Q: The target is an acyl carrier protein from Streptomyces: MTTVHRDSSPDEIRAWLIERVAYYLELPADNIDPGTELAQYGLDSVYSMSIIAEIEDQLQVKIDEMAAWKYPTINALVEYAENLISEPVHSAP

The starting nanobody, numbered sequentially along its chain, is: EVQLVESGGGLVQTGDSLRLSCAASGSTSDISVMAWFRQAPGKQRELVARVDDGGRTMYADFAKVRFTISRDTAKQTVYLQMSSLRPEDTAVYYCAVDQNWLLYWGQGTQVTVSS

The predicted pose of the binder on its target:
């Protein structure tokens, strides 16, 4: 799945994040466990910011730059993104 | 604390080349990654390219052919050589560094590519 949007299901967002993390780390997507801390794969703050920017772009939300440290797994990021999407007020920049 | 200063932006024509520079100053030990992001009008910022302290690079798909990132560790400076520029490359280009797992940003330099 190459894109997601605000109407995407949590499972769709999770699959998409797995693919983007695999893209940045240059690993097969099958190697990415959404329950494992991303730092264990060697994800750094540049890659974390890249992932956050993609979430902001696709889901049209604004995310704290420190979100990857607060939500250190793909599962946690999906849950955080779901909470942001459910907010009734647009959080534009 | 590290401070980043970008330079080299400007107005160019389609097909031109441009080299961006970003010098890190202040407390520059333990910079593990230096990178370029860009933000076009109406879009979110996106990674262009990064280089780590061992010289390993990664490029976004749109940049792999036309852009080259390089790093001069002695000067703590990162460069982005952009060639075959297109109007869609128009953006503010931001330097970013990972130091001790924290991300620091420059103020950005405008690149405008006219047709």
């Amino acid at each position: 799945m190459t894109t997601v949007h605000r109407d995407s299901s949590p499972d769709e967002i999770r699959a998409w994040l797995i693919e983007r993390v695999a893209y940045y780390l240059e690993l097969p997507a099958d190697n990415i466990d959404p329950g494992t801390e991303l730092a264990q794969y060697g994800l750094d703050s540049v890659y974390s910011m890249s992932i956050i920017a993609e979430i902001e772009d696709q889901l049209q939300v604004k995310i704290d730059e420190m979100a990857a440290w607060k939500y250190p797994t793909i599962n946690a990021l999906v849950e955080y993104a779901e909470n942001l999407i459910s907010e009734p007020v647009h959080s534009a920049p | 604390e590290v401070q980043l200063v970008e330079s080299g932006g400007g107005l160019v024509q389609t097909g031109d080349s441009l080299r961006l520079s970003c010098a890190a100053s202040g407390s520059t030990s333990d910079i593990s990654v230096m990178a370029w992001f860009r933000q076009a009008p109406g879009k979110q910022r996106e990674l262009v390219a990064r280089v780590d302290d061992g010289g390993r690079t990664m490029y976004a798909d749109f940049a792999k052919v036309r852009f080259t990132i390089s790093r001069d560790t002695a000067k703590q400076t990162v460069y982005l050589q952009m060639s075959s520029l297109r109007p869609e490359d128009t953006a503010v280009y931001y330097c970013a560094v990972d130091q001790n797992w924290l991300l620091y940003w420059g103020q950005g330099t405008q690149v405008t590519v006219s047709s």

A: All structures and binding effects here are computational predictions, with no experimental measurements behind them.

Q: The first mutant is R50→K in the binder's CDR2. The arginine forms a salt bridge with target D44, lies against V46 and Y47, and hydrogen-bonds to Y47. What happens?

A: Computed binding goes down sharply, and no reliable pose emerges. Lysine keeps the charge, but probably cannot replace the flat guanidinium group that lets arginine bond and pack at once.

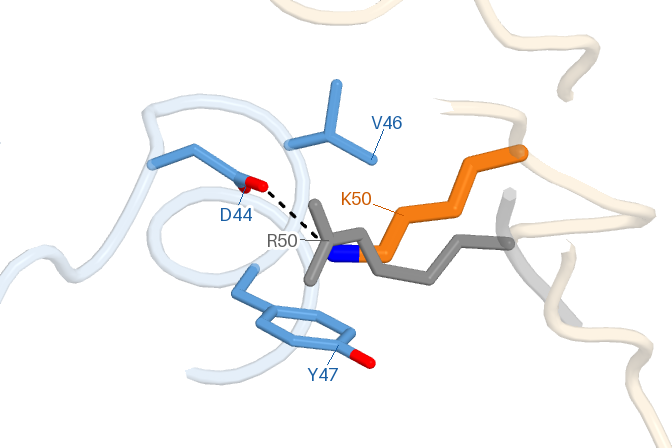
R50→K beside target D44, V46 and Y47, with the old side chain gray, the new one orange and target residues blue. These views use one predicted model apiece and draw its polar contacts as dashes; only those that persist from model to model count as bonds in the text.

Q: What about M58→K, also in CDR2? The methionine rests on the target's Y23, Y24 and Y47.

A: Predicted binding is weaker, so the starting design remains the running best. The pose is too uncertain to show why.

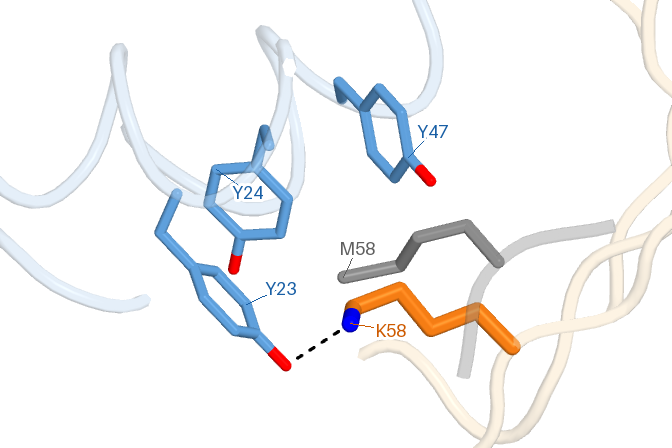
M58→K with target Y23, Y24 and Y47.

Q: Suppose M58→K comes with V33→S, replacing a CDR1 valine that touches target V46?

A: The pair is expected to enhance affinity and becomes the running best. S33 hydrogen-bonds to target D44. K58 lies along target Y23 and Y47, bonds to Y23's backbone and forms a salt bridge with E26. Since lysine alone was disfavored, serine apparently makes the difference here, perhaps by anchoring a pose in which lysine finds its partners.

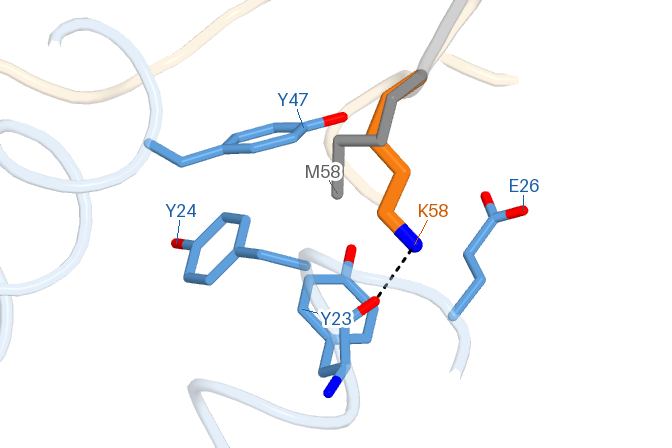
M58→K with target Y23, Y24, E26 and Y47.

Q: In CDR3, L102 sits against target W69. How does L102→F fare?

A: Computed binding is essentially unchanged, and leucine stays. Phenylalanine meets the same tryptophan, so either hydrophobic side chain seems adequate.

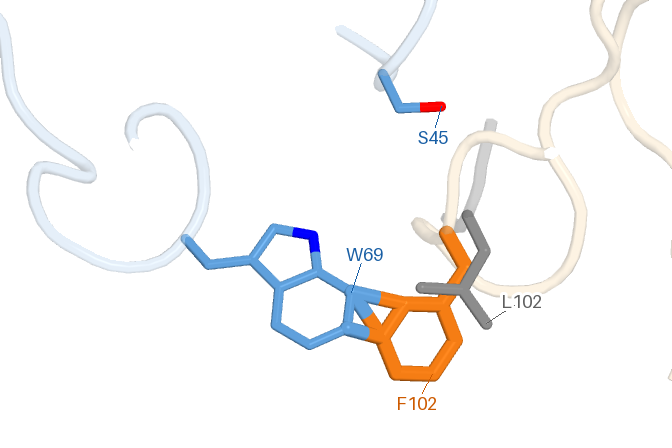
L102→F with target S45 and W69.

Q: And K58→R, replacing the lysine that engages target Y23, E26 and Y47?

A: It is strongly disfavored by the calculation. Arginine keeps the E26 salt bridge and touches Y47, but loses both the packing and the backbone bond with Y23. Its broader tip may fit this spot poorly.

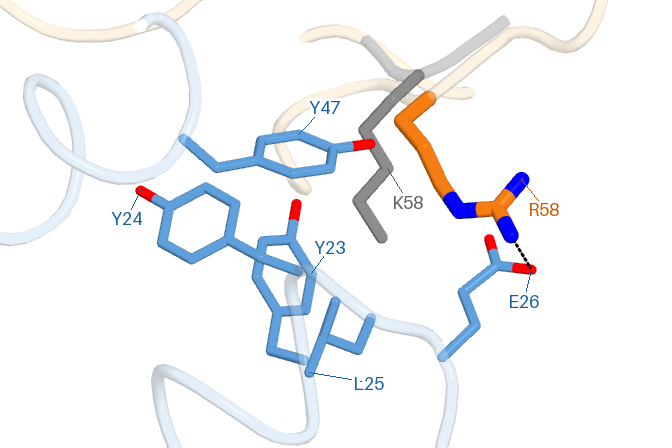
K58→R with target Y23, Y24, L25, E26 and Y47.

Q: Next come Y59→R in CDR2 and L102→I. The tyrosine only grazes target Y23, while the leucine contacts W69.

A: Predicted binding stays about level, and neither is kept. R59 also grazes Y23, and I102 just brushes target S45 and W69. Neither old side chain appears essential.

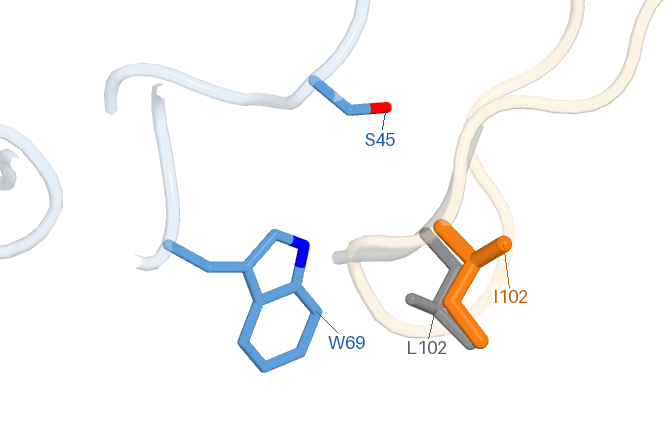
L102→I with target S45 and W69.

Q: The binder's L103, in CDR3, nestles against target S45, V46 and M49. What does L103→A do?

A: It is predicted to destabilize the complex greatly, leaving no dependable pose. Alanine is probably too short to cover this largely hydrophobic stretch of helix.

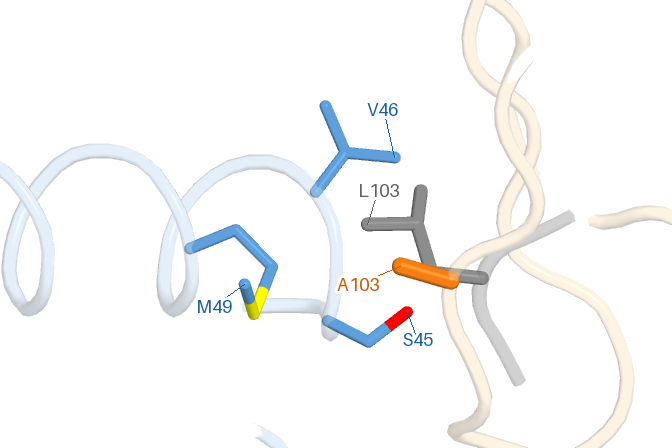
L103→A with target S45, V46 and M49.

Q: What about L103→M at that same patch?

A: Computed binding again drops steeply, without a trustworthy pose. Methionine is hydrophobic and similar in size, which suggests that leucine's branched shape matters too.

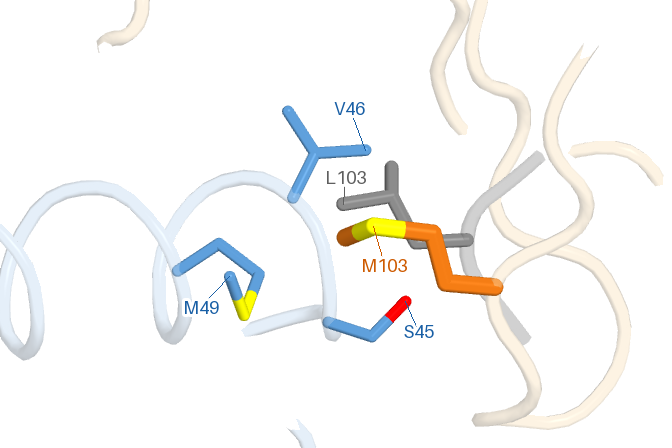
L103→M with target S45, V46 and M49.

Q: And an aromatic ring there, L103→Y?

A: Predicted binding is much weaker. Tyrosine hydrogen-bonds to target S48 and the S45 backbone and reaches M49, I52 and A68, but leaves V46. Meanwhile binder K58 loses its hold on target Y23. The ring seems to win new contacts by shifting the binder away from existing ones.

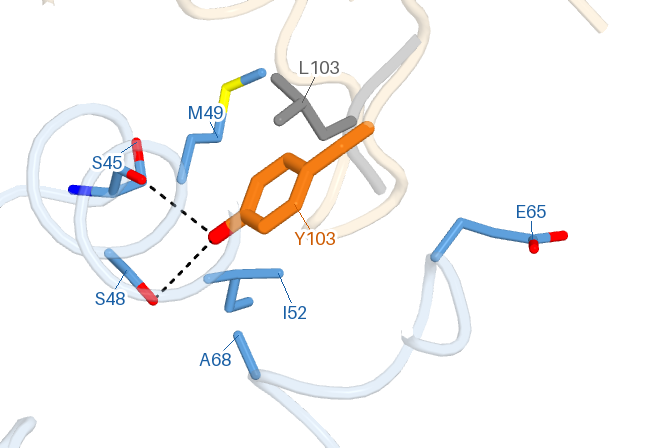
L103→Y with target S45, S48, M49, I52, E65 and A68, the old binder laid onto the new pose.

Q: In the running best, CDR3's W101 leans on target A39 and D44. What comes of W101→G?

A: The calculation favors it, making this the running best. Glycine only skims target S45 and W69, but binder framework residues F37 and L47 gain packing against target S50 and Y47, respectively. Removing the bulky ring may let the binder settle more closely.

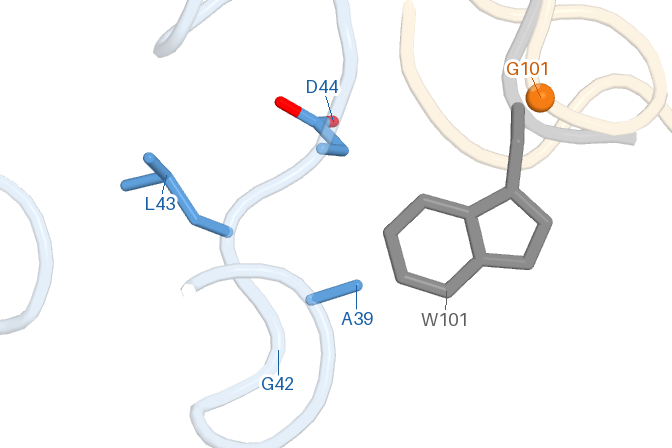
W101→G with target A39, G42, L43 and D44.

Q: Now S29→D joins L102→F. S29 in CDR1 has no lasting target contact, and L102 still touches target W69.

A: Computed binding hardly moves, so neither is carried forward. D29 stays clear of the target and F102 meets W69, leaving the interface much as it was.

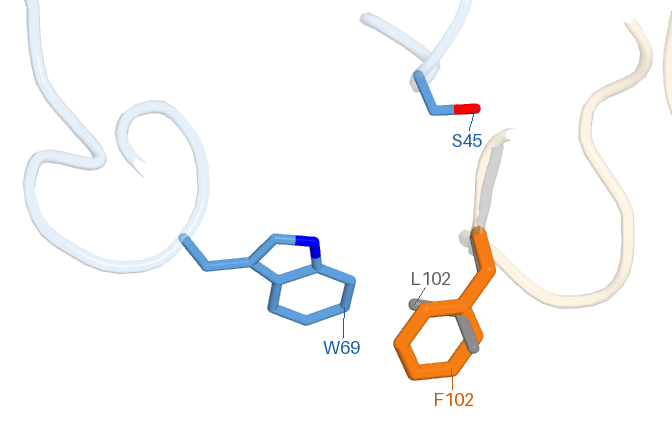
L102→F with target S45 and W69.

Q: How about K58→R, G101→L and L103→F together? The lysine engages target Y23, E26 and Y47, the glycine skims S45 and W69, and the leucine covers S45, V46 and M49.

A: They are expected to reduce affinity substantially. R58 retains target Y23 and E26 but not Y47, L101 grazes L43, D44 and S45, and F103 keeps leucine's partners. Binder L102 loses target W69, and binder W105 loses M49. Extra bulk may displace CDR3, though no single change can be blamed.

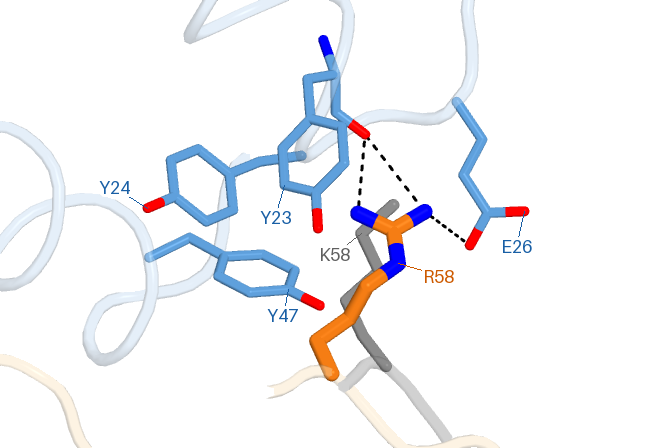
K58→R with target Y23, Y24, E26 and Y47.

Q: Take S29→F, D30→G and S33→V in CDR1. Of the old residues, only S33 holds the target, through its hydrogen bond to D44.

A: Computed binding falls a long way. F29 and G30 make no stable contact, while V33 presses against target D44 and V46. Replacing a hydroxyl with hydrocarbon beside that carboxylate is a plausible cause, although the other changes could alter the loop.

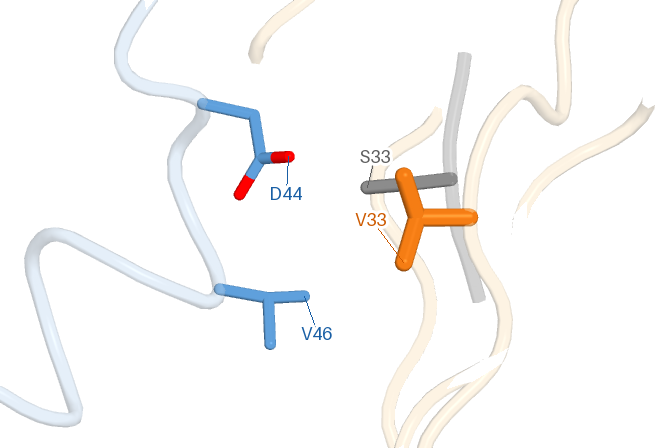
S33→V with target D44 and V46.

Q: What of S32→T, D98→S and L102→V? S32 in CDR1 brushes target D44, and L102 touches W69. D98 in CDR3 sits near the like-charged D44 and hydrogen-bonds to target S45's side chain and backbone.

A: This mutant is heavily disfavored by the calculation. T32 still brushes D44. S98 removes the charge clash and bonds to S45, but no longer to its backbone, and V102 leaves W69, merely grazing S45. Together, the losses may outweigh the relief from repulsion.

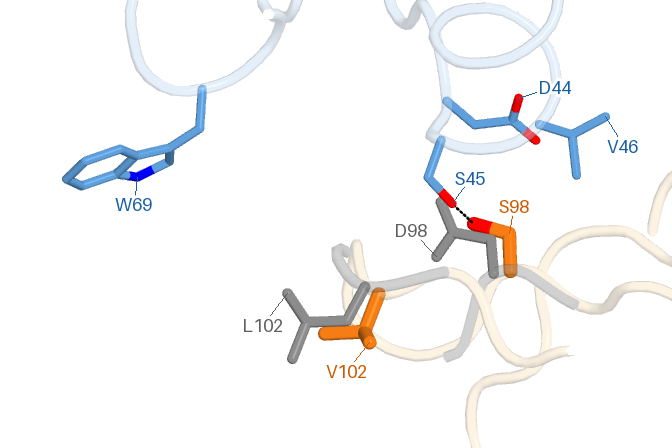
D98→S and L102→V with target D44, S45, V46 and W69.

Q: Consider R56→K and T57→S in CDR2, plus L102→F. In the running best, neither R56 nor T57 contacts the target consistently, and L102 lies on target W69.

A: The combination is predicted to stabilize the complex, and all three enter the running best. K56 forms a salt bridge with target E26, S57 stays out of contact, and F102 rests on W69, while binder L47 loses target Y24. Since L102→F was neutral earlier, the salt bridge is an appealing explanation, but its effect is not isolated.

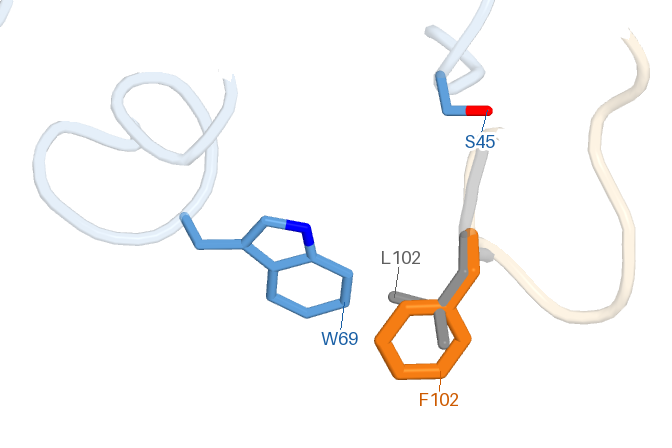
L102→F with target S45 and W69.

Q: What does S33→H do to the serine's link with target D44?

A: Predicted binding is far weaker, and the pose cannot be placed with confidence. Histidine can donate a hydrogen bond, but its ring may be too large here.

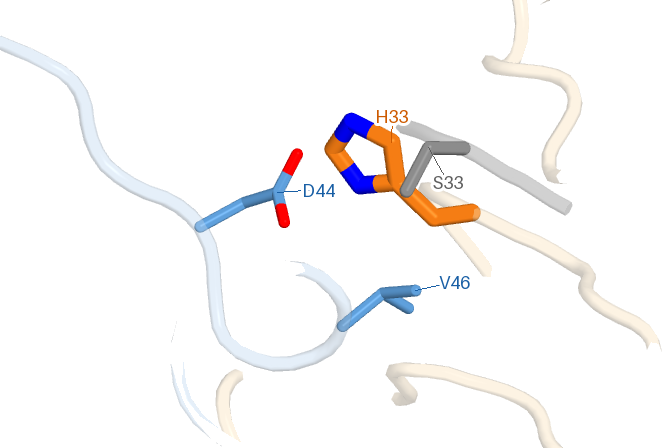
S33→H with target D44 and V46.

Q: And S32→N, S33→N and Y59→Q? S32 brushes target D44, S33 bonds to it, and Y59 now makes a backbone hydrogen bond with target Y23.

A: Computed binding goes down markedly. N33 keeps the D44 bond, but N32 loses contact and Q59 only grazes Y23. Binder K58 also loses its bond to Y23's backbone, and binder F37 leaves target S50. Bonding to D44 seems insufficient when contacts elsewhere loosen.

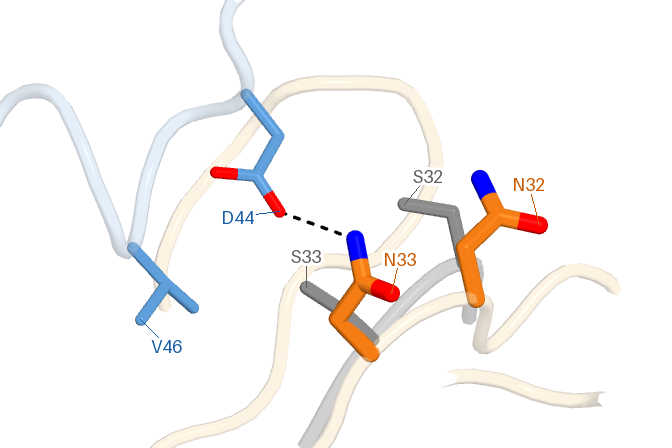
S33→N and S32→N with target D44 and V46.

Q: How do S33→K, D98→K and F102→Y fare? The old residues respectively bond to target D44, bond to S45 and rest on W69.

A: They are predicted to destabilize the complex severely, with no credible pose. Lysines near D44 might look complementary, but they could crowd the site or repel the binder's R50. The individual effects cannot be separated.

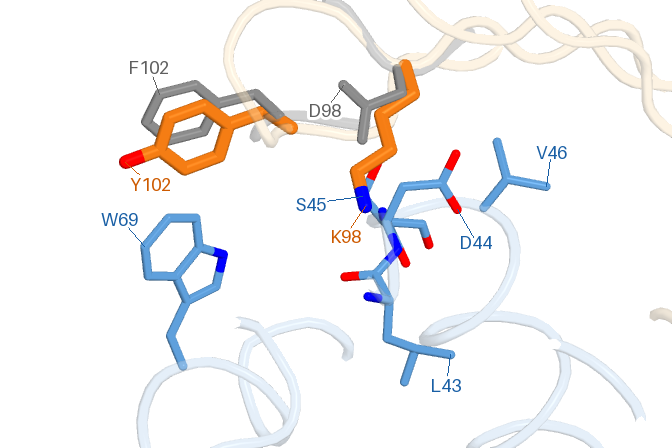
D98→K and F102→Y with target L43, D44, S45, V46 and W69, the mutant laid onto the earlier design's pose.

Q: What about S29→F, S33→V and K58→M? S29 is off the interface, S33 bonds to target D44, and K58 spans Y23, Y24 and Y47 while bonding to E26 and Y23's backbone.

A: Affinity is expected to fall considerably. F29 remains out of contact, V33 touches target V46, and M58 keeps the tyrosine packing. The polar bonds from both positions disappear, as does binder Y59's backbone bond to target Y23. Packing alone apparently cannot replace them.

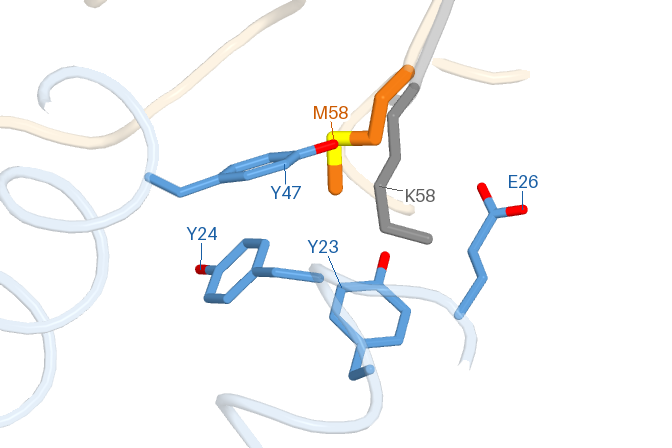
K58→M with target Y23, Y24, E26 and Y47.

Q: Which design comes out best overall?

A: The one carrying V33→S, R56→K, T57→S, M58→K, W101→G and L102→F. Its predicted binding is much stronger than the start's, with a confidently modelled interface: EVQLVESGGGLVQTGDSLRLSCAASGSTSDISSMAWFRQAPGKQRELVARVDDGGKSKYADFAKVRFTISRDTAKQTVYLQMSSLRPEDTAVYYCAVDQNGFLYWGQGTQVTVSS

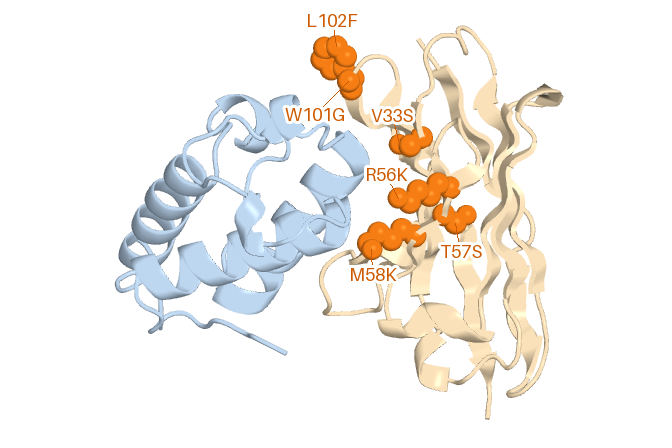
The whole final complex, with the target pale blue, the binder pale orange and side chains that differ from the start as orange spheres.

Q: What does this target want from a binder?

A: The predictions favor hydrophobic cover for target V46 and M49, supplied by binder A35, F37, W105 and L103, where leucine beats every alternative tried. Around target D44 and S45, they favor arginine at binder position 50 and a small hydroxyl at 33, with D98 retained despite its charge.

At the target's tyrosines and E26, they favor K58, which combines packing with polar bonds, when S33 is present. K56 adds a salt bridge to E26 in the best design, and the untested framework residue R45 pairs with target E65. Binder position 101 does better as glycine than tryptophan, while 102 accepts leucine or phenylalanine against target W69.

The predictions argue against larger residues at 33, reshaping 103, and assuming that lysine and arginine are interchangeable.